# Mutating a minibinder against a Mut7-C RNase domain protein

The target was a Mut7-C RNase domain-containing protein from the archaeal group Nitrososphaerota, and its sequence here may represent just one domain. The site combined an exposed strand near the N-terminus with neighbouring helices and loops, rich in arginine and small hydrophobic side chains.

Target sequence: MYIVSAGVEESRNCRFVVDAMLKNIVSWLRILGYDTIYWGGGDKEVLSIAEAEGRIILTMDRSLAAIATRRGLRVLLFQENDIPEILARIARELDLSLSFDPIYTRCPVCNHPLKLEHKSGREEWMCPRCSKKYWRGSHWRNISRTLEEARKRLQALRHDLQNFKYLR

Starting 74-residue binder: NLLLEVVLIVLHEDKKIGETEFEAKPGEEVEAEVTLDKEYDEVDLIIAITYINAETGEVLDVVQIPIRLKNLNQ

Folding the sequences together gives this model.
């Protein structure tokens, strides 16, 4: 007989594959430091990629989620494409950080880890693969606001994690 | 009037270690028994539940829930 408690899956450098309906989440996960690819092809290819590369599937497709689950693959199924809500659910279910970490951020365009450099006393990120550069400009205010909203929703979700159940 | 087919799969480290299925109406409590591949003392698992319209076969929802089991035989 077992006692059941709410589990927290330990972070293991979670890696994601995102289907077409959630393409807009890709850059957010990369900025937060998570290896994330987008696949706009068919369901068979998403499943194959997830299995071969150990990626968690993010989808709004119920049939894909059911097939993935029957194969023992990890999948998160979303009903609405709401960025703060999606990020909060990912963070809660996978125990992931929603805090920006300047050392562990990824290129939002090509997924390669960014290199943090300091120039004239200011943080600058450079992608060694595609040579794009990034800094905290006016766009950063919008990013910060969205991440703050996601963190608020995450806190609300975690407040409900006190349930214990017994297995027989 | 809605009858659900519920498929419950237990995952450990991305491997299916137990499975059961049953029918239920929305909101109905069901006591389900799942036989695991072996006895565990303490383990982290994923409970993956698929809800299916029993009449049409349409997948209605999929939920994967992390849990921690601790054996009470100690």
């Amino acid at each position: 007989m077992y006692i059941v408690s709410a589990g927290v899956e330990e972070s293991r450098n979670c890696r994601f594959v995102v289907d077409a309906m959630l393409k807009n989440i890709v850059s957010w996960l990369r900025i937060l430091g998570y290896d994330t690819i987008y696949w706009g092809g068919g369901d068979k290819e998403v499943l194959s990629i997830a299995e071969a590369e150990g990626r968690i599937i993010l989808t709004m497709d119920r049939s894909l989620a059911a097939i993935a689950t029957r194969r023992g693959l990890r999948v998160l199924l979303f009903q609405e494409n709401d960025i703060p809500e999606i990020l909060a659910r990912i963070a809660r279910e996978l125990d992931l950080s929603l805090s920006f970490d300047p050392i562990y951020t990824r290129c939002p365009v090509c997924n390669h880890p960014l290199k943090l450099e300091h120039k004239s006393g200011r943080e600058e990120w450079m992608c060694p693969r595609c040579s794009k550069k990034y800094w905290r400009g006016s766009h950063w205010r919008n990013i910060s606001r969205t991440l703050e909203e996601a963190r608020k929703r995450l806190q609300a979700l975690r407040h409900d994690l006190q349930n214990f159940k017994y297995l027989r | 009037n809605l009858l659900l087919e519920v498929v419950l799969i237990v995952l450990h480290e991305d491997k299916k270690i137990g499975e059961t299925e049953f029918e239920a109406k929305p909101g109905e409590e069901v006591e389900a028994e799942v036989t695991l591949d072996k006895e565990y003392d303490e383990v982290d698992l994923i409970i993956a539940i698929t809800y299916i319209n029993a009449e049409t076969g349409e997948v209605l929802d999929v939920v994967q829930i992390p849990i921690r089991l601790k054996n009470l035989n100690q």

The binder's fourth strand paired with the target's backbone at I3, S5 and G7, and also reached across to target A65, A66 and L77. Each variant was built on the best design so far, called the template. All structures and effects below came from a prediction model, and real binding may differ.

## V62I

Binder V62, in the fourth strand, rested against target A65, A66 and L77. Scoring V62I suggested much poorer binding, and no reliable complex emerged. The extra methyl group may have crowded this patch in the starting design, which remained the template.

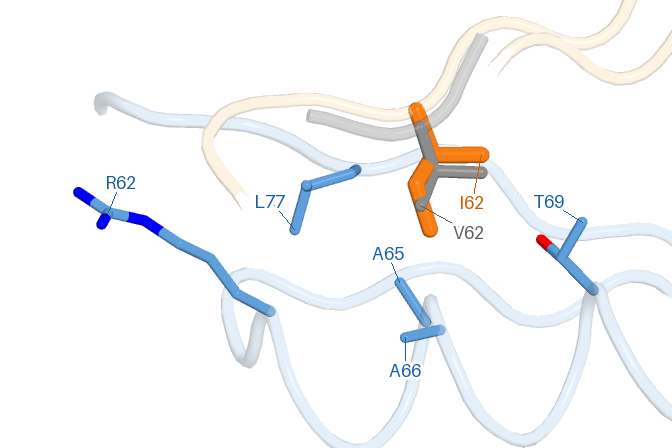
V62I near target A65, A66 and L77, overlaid on the template's pose, with the old side chain gray, the new one orange and target residues blue. Each close-up shows one of several predicted models, with close polar atoms joined by dashes; a bond that most other predictions lack is treated as absent in the text.

## T50M, P66K and I67V

T50, in the binder's third strand, only grazed target A66 and T69. In the fourth, P66 made a backbone hydrogen bond with target G7, and I67 touched target V4. Where these mutations were made, predicted affinity climbed, giving a new template.

M50 lay against target A66, T69 and R70. K66 kept the backbone bond and reached target L94 and D95, while V67 added target F164. Binder D61 also gained a salt bridge to target R89. Longer side chains plausibly covered more surface, though no single mutation could be credited.

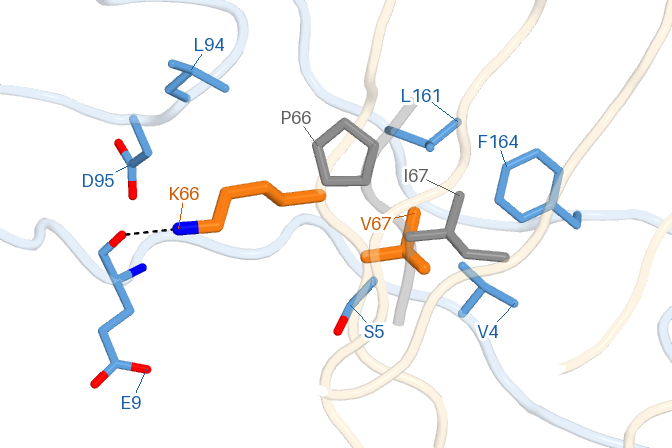
P66K and I67V with target V4, S5, L94, D95 and F164.

## E58M

Binder E58, in a loop, formed a salt bridge with target R62. For mutant E58M, predicted binding was greatly diminished, with no dependable pose, and the template stayed. Methionine can neither pair charges nor hydrogen-bond well with arginine, which may explain the loss.

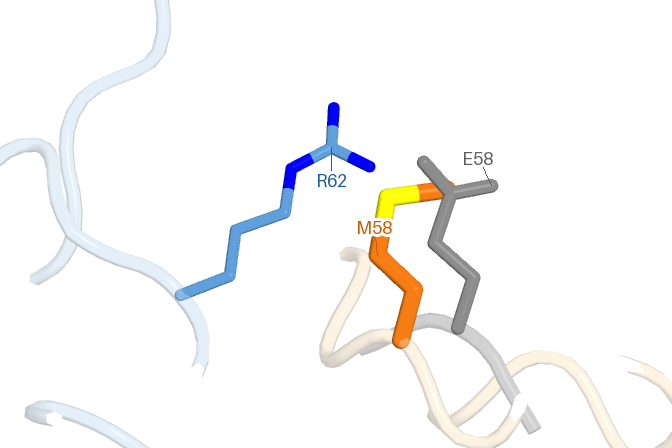
E58M beside target R62, overlaid on the template's pose.

## D14E

D14, another binder loop residue, brushed target G72 and R74. Scoring D14E suggested essentially unchanged binding. The longer acid merely skimmed target G54 and G72, apparently gaining nothing, and was not kept.

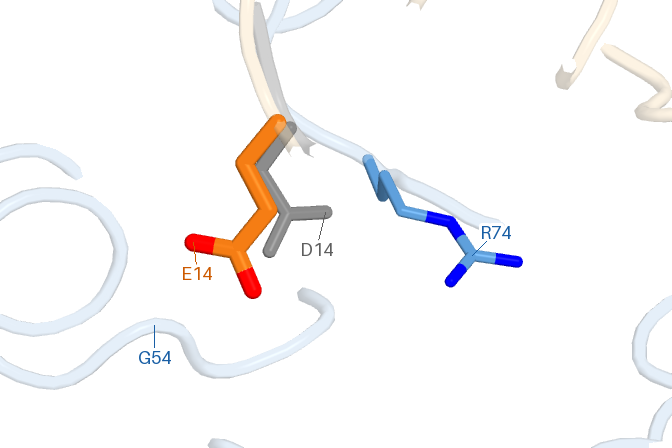
D14E with target G54 and R74.

## K16W, Q64L and R68I

K16, in the binder's second strand, hydrogen-bonded to the backbone of target R70. In the fourth strand, Q64 bonded to target R74, V75 and E93, and R68 paired with the backbone of target S5. Where all three were replaced, modelled affinity fell sharply, and the variant was dropped.

The model could not place it with confidence. Swapping polar side chains for hydrophobic ones may have cost hydrogen bonds, but the responsible mutation was unclear.

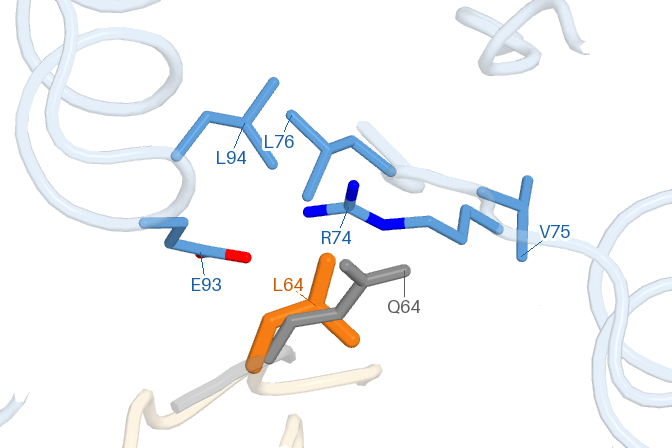
Q64L among target R74, V75, L76, E93 and L94, overlaid on the template's pose.

## I9V, E55K and V62I

I9, in the binder's first strand, touched target T69, while loop residue E55 had no lasting contact. V62 now touched target L77 and made a backbone hydrogen bond to target R89. In this triple mutant, predicted binding was enhanced, and it became the template.

V9 still met target T69, K55 stayed clear, and I62 added contact with target A65. V62I had been very costly in the starting design, so its effect seemed to depend on the surrounding mutations.

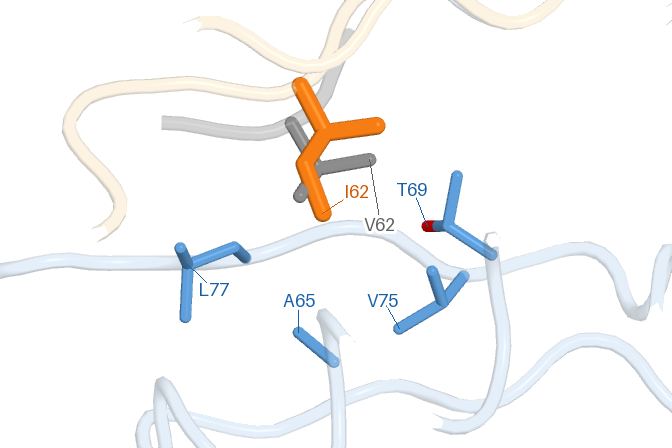
V62I with target A65, T69, V75 and L77.

## N71I

N71, late in the binder's fourth strand, sat against target Y2. Scoring N71I suggested poorer binding, so asparagine stayed.

I71 made no lasting contact, and hydrogen bonds from binder Y40, K70 and L72 to target Y2, I3 and M1 disappeared. Asparagine may have supported a local backbone shape that branched isoleucine could not.

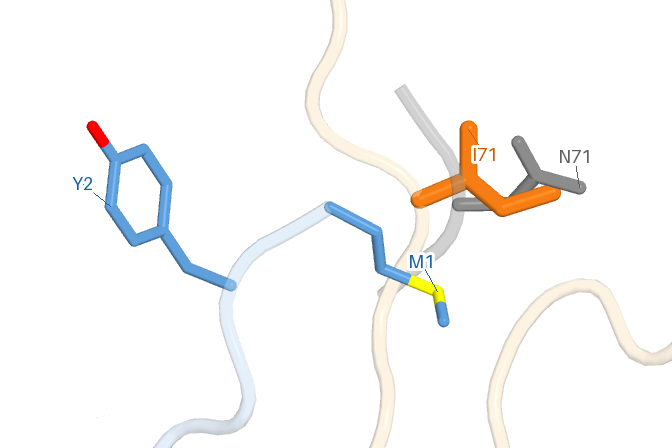
N71I beside target M1 and Y2.

## L11M, E33F and D44E

Binder L11, in the first strand, touched target G72. E33 sat in a loop without steady contact, and third-strand D44 grazed target V8. Where these mutations were combined, predicted affinity slipped, and none was kept.

M11 still touched target G72, while F33 and E44 did not engage the target. The contacts offered little explanation.

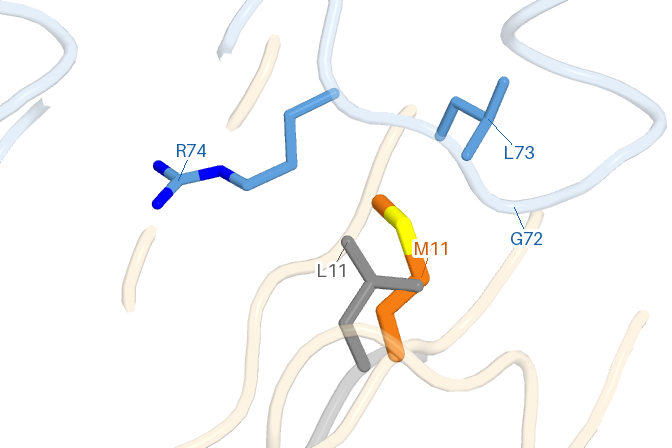
L11M with target G72, L73 and R74.

## I46K

I46, in the binder's third strand, leaned on target R74. For mutant I46K, computed binding was diminished, leaving the template unchanged. Lysine kept the contact but brought its positive charge close to the arginine's, so repulsion was the likely cause.

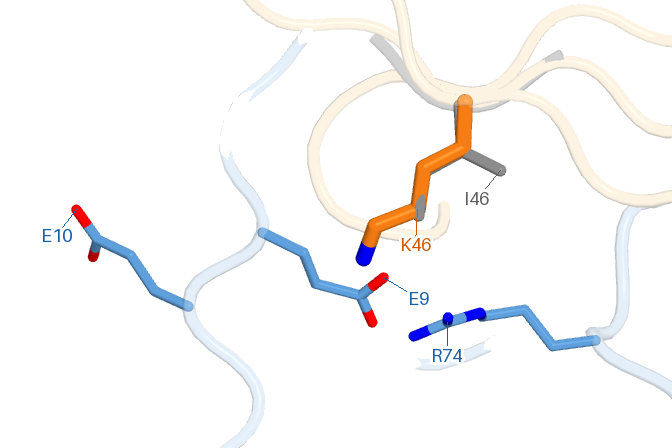
I46K with target E9, E10 and R74.

## M50W

Binder M50 covered target A66, T69 and R70 on a helix. Scoring M50W suggested far poorer binding, with no trustworthy pose. The rigid indole was probably too bulky for a space that flexible methionine fitted, and M50 stayed.

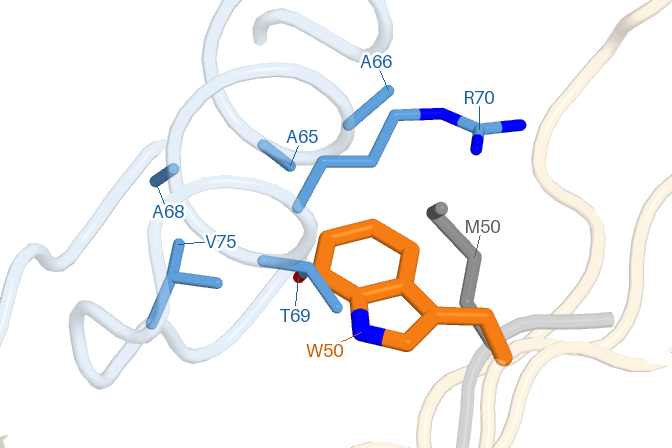
M50W near target A66, T69 and R70, overlaid on the template's pose.

## V59I

Binder loop residue V59 hydrogen-bonded through its backbone to target R62. Where V59I was made, predicted affinity dropped, and valine was retained. Isoleucine kept the bond and added packing against target R62 and A66, so the contacts did not account for the decline.

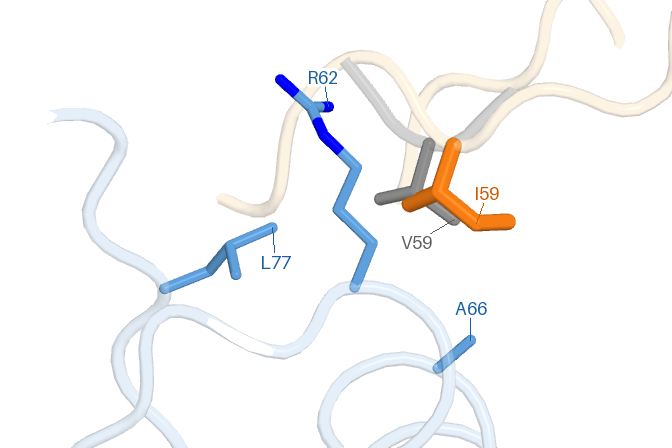
V59I with target R62, A66 and L77.

## A48S

A48, in the binder's third strand, made only glancing contact with target T69. For mutant A48S, predicted binding was enhanced, and the mutation was carried forward. Serine touched target T69 just as lightly, leaving no evident reason for the gain.

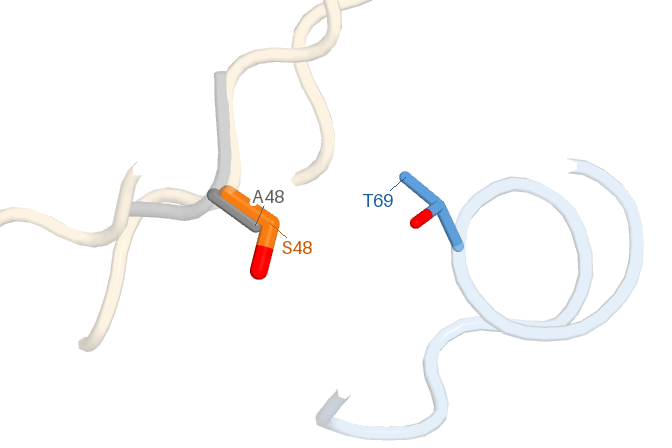
A48S beside target T69.

## Y40E, I62V and K66E

The backbone of binder loop residue Y40 bonded to target Y2, and I62 touched target A65 and V75. K66 paired with target G7, contacted target L94 and formed a salt bridge with target E10. Scoring the three mutations together suggested much poorer binding, so the template held.

All three new residues made only faint contact. E66 put a negative charge near acidic target D95, a plausible penalty, although the other mutations may have contributed.

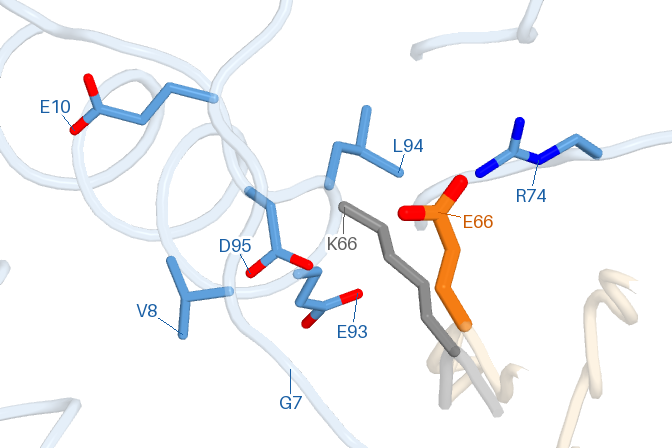
K66E with target G7, E10, E93, L94 and D95.

## L4V, E58Q and D61E

L4, in the binder's first strand, grazed target R168. Binder E58 and D61 formed salt bridges with target R62 and R89, respectively. Where these mutations were made, predicted affinity was roughly preserved, and the template was retained.

V4 and E61 had no steady contacts, and Q58 rested on target R62 without a salt bridge. Both bridges thus looked dispensable here. Given E58M, polarity may have mattered more than charge at position 58.

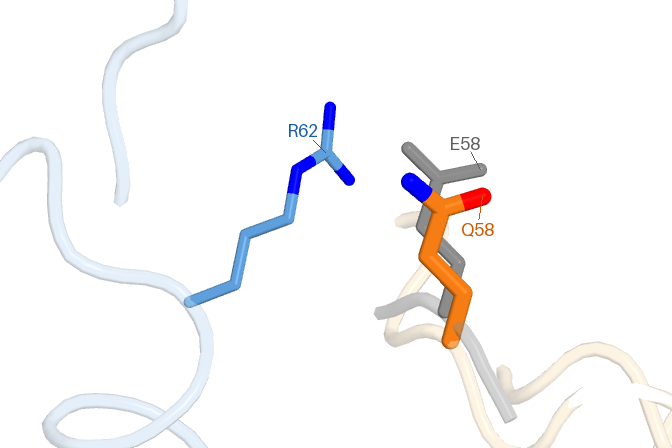
E58Q beside target R62.

## Q64F

Binder Q64 hydrogen-bonded to target R74, V75 and E93. For mutant Q64F, predicted binding was enhanced, making it the template.

F64 kept the backbone bond to target E93 and nestled among target R74, L76, E93 and L94. Burying the ring against leucines and the aliphatic parts of charged side chains probably outweighed the lost hydrogen bonds. The earlier Q64L had come with other mutations, so it did not show that this position needed polarity.

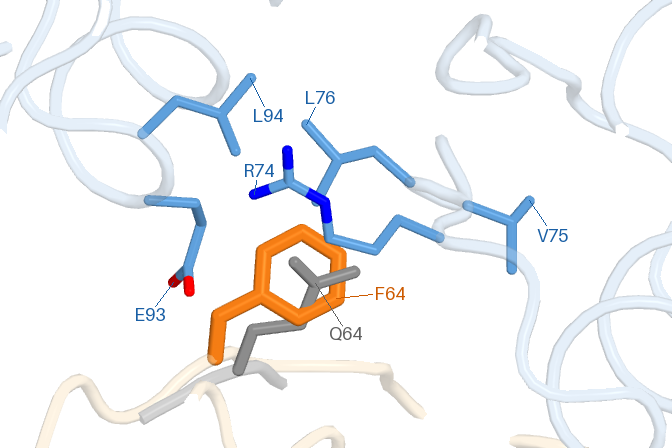
Q64F among target R74, V75, L76, E93 and L94.

## F22L

F22, in the binder's second strand, touched target L167. Scoring F22L suggested far poorer binding, and phenylalanine stayed. L22 lost that contact and the binder adopted a different pose, hinting that the ring helped orient it or supported its fold.

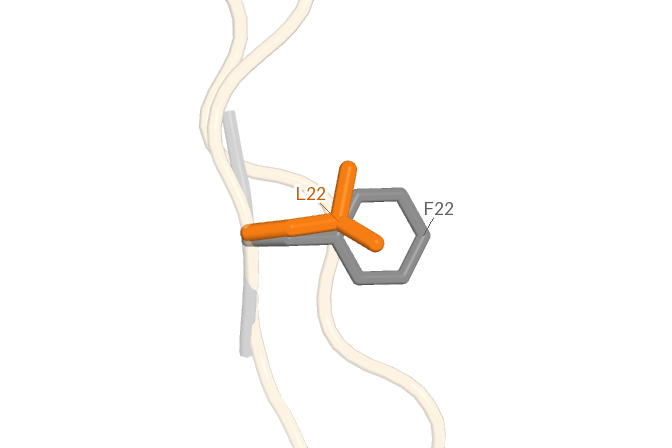
F22L with the old binder overlaid on the new pose and no target residue close enough to draw.

## What the predictions favored

The best design was the Q64F variant, which also carried I9V, A48S, T50M, E55K, V62I, P66K and I67V. It had a confidently modelled interface and was predicted to bind far better than the start.

Final sequence: NLLLEVVLVVLHEDKKIGETEFEAKPGEEVEAEVTLDKEYDEVDLIISIMYINAKTGEVLDIVFIKVRLKNLNQ

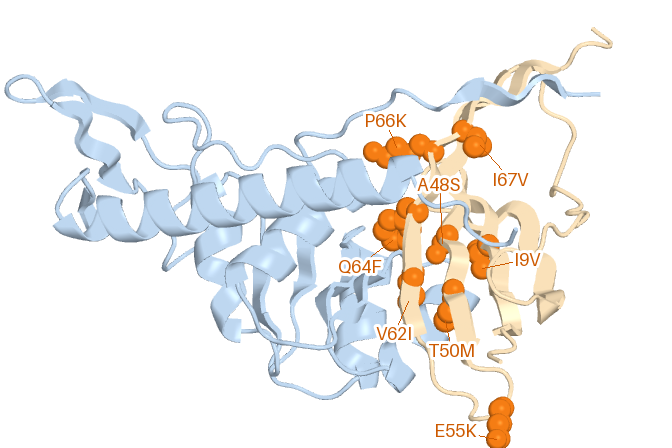
The final complex, with the target pale blue, the binder pale orange and mutated side chains as orange spheres.

The predictions favored a binder strand paired with target M1, I3, S5 and G7, with N71 near its end. Hydrophobic side chains carried much of the remaining interface: binder F64 against target L76 and L94, M50 on the helix, I46 on target R74 and F22 on target L167. They also favored a polar residue at binder position 58, serine at 48 and valine at 59. Lysine at 66 and isoleucine at 62 helped only as parts of combinations, and the latter depended on context.

The changes to avoid, according to the model, were a positive charge at binder position 46, tryptophan at 50, methionine at 58, isoleucine at 59 or 71, leucine at 22 and, less certainly, an acid at 66.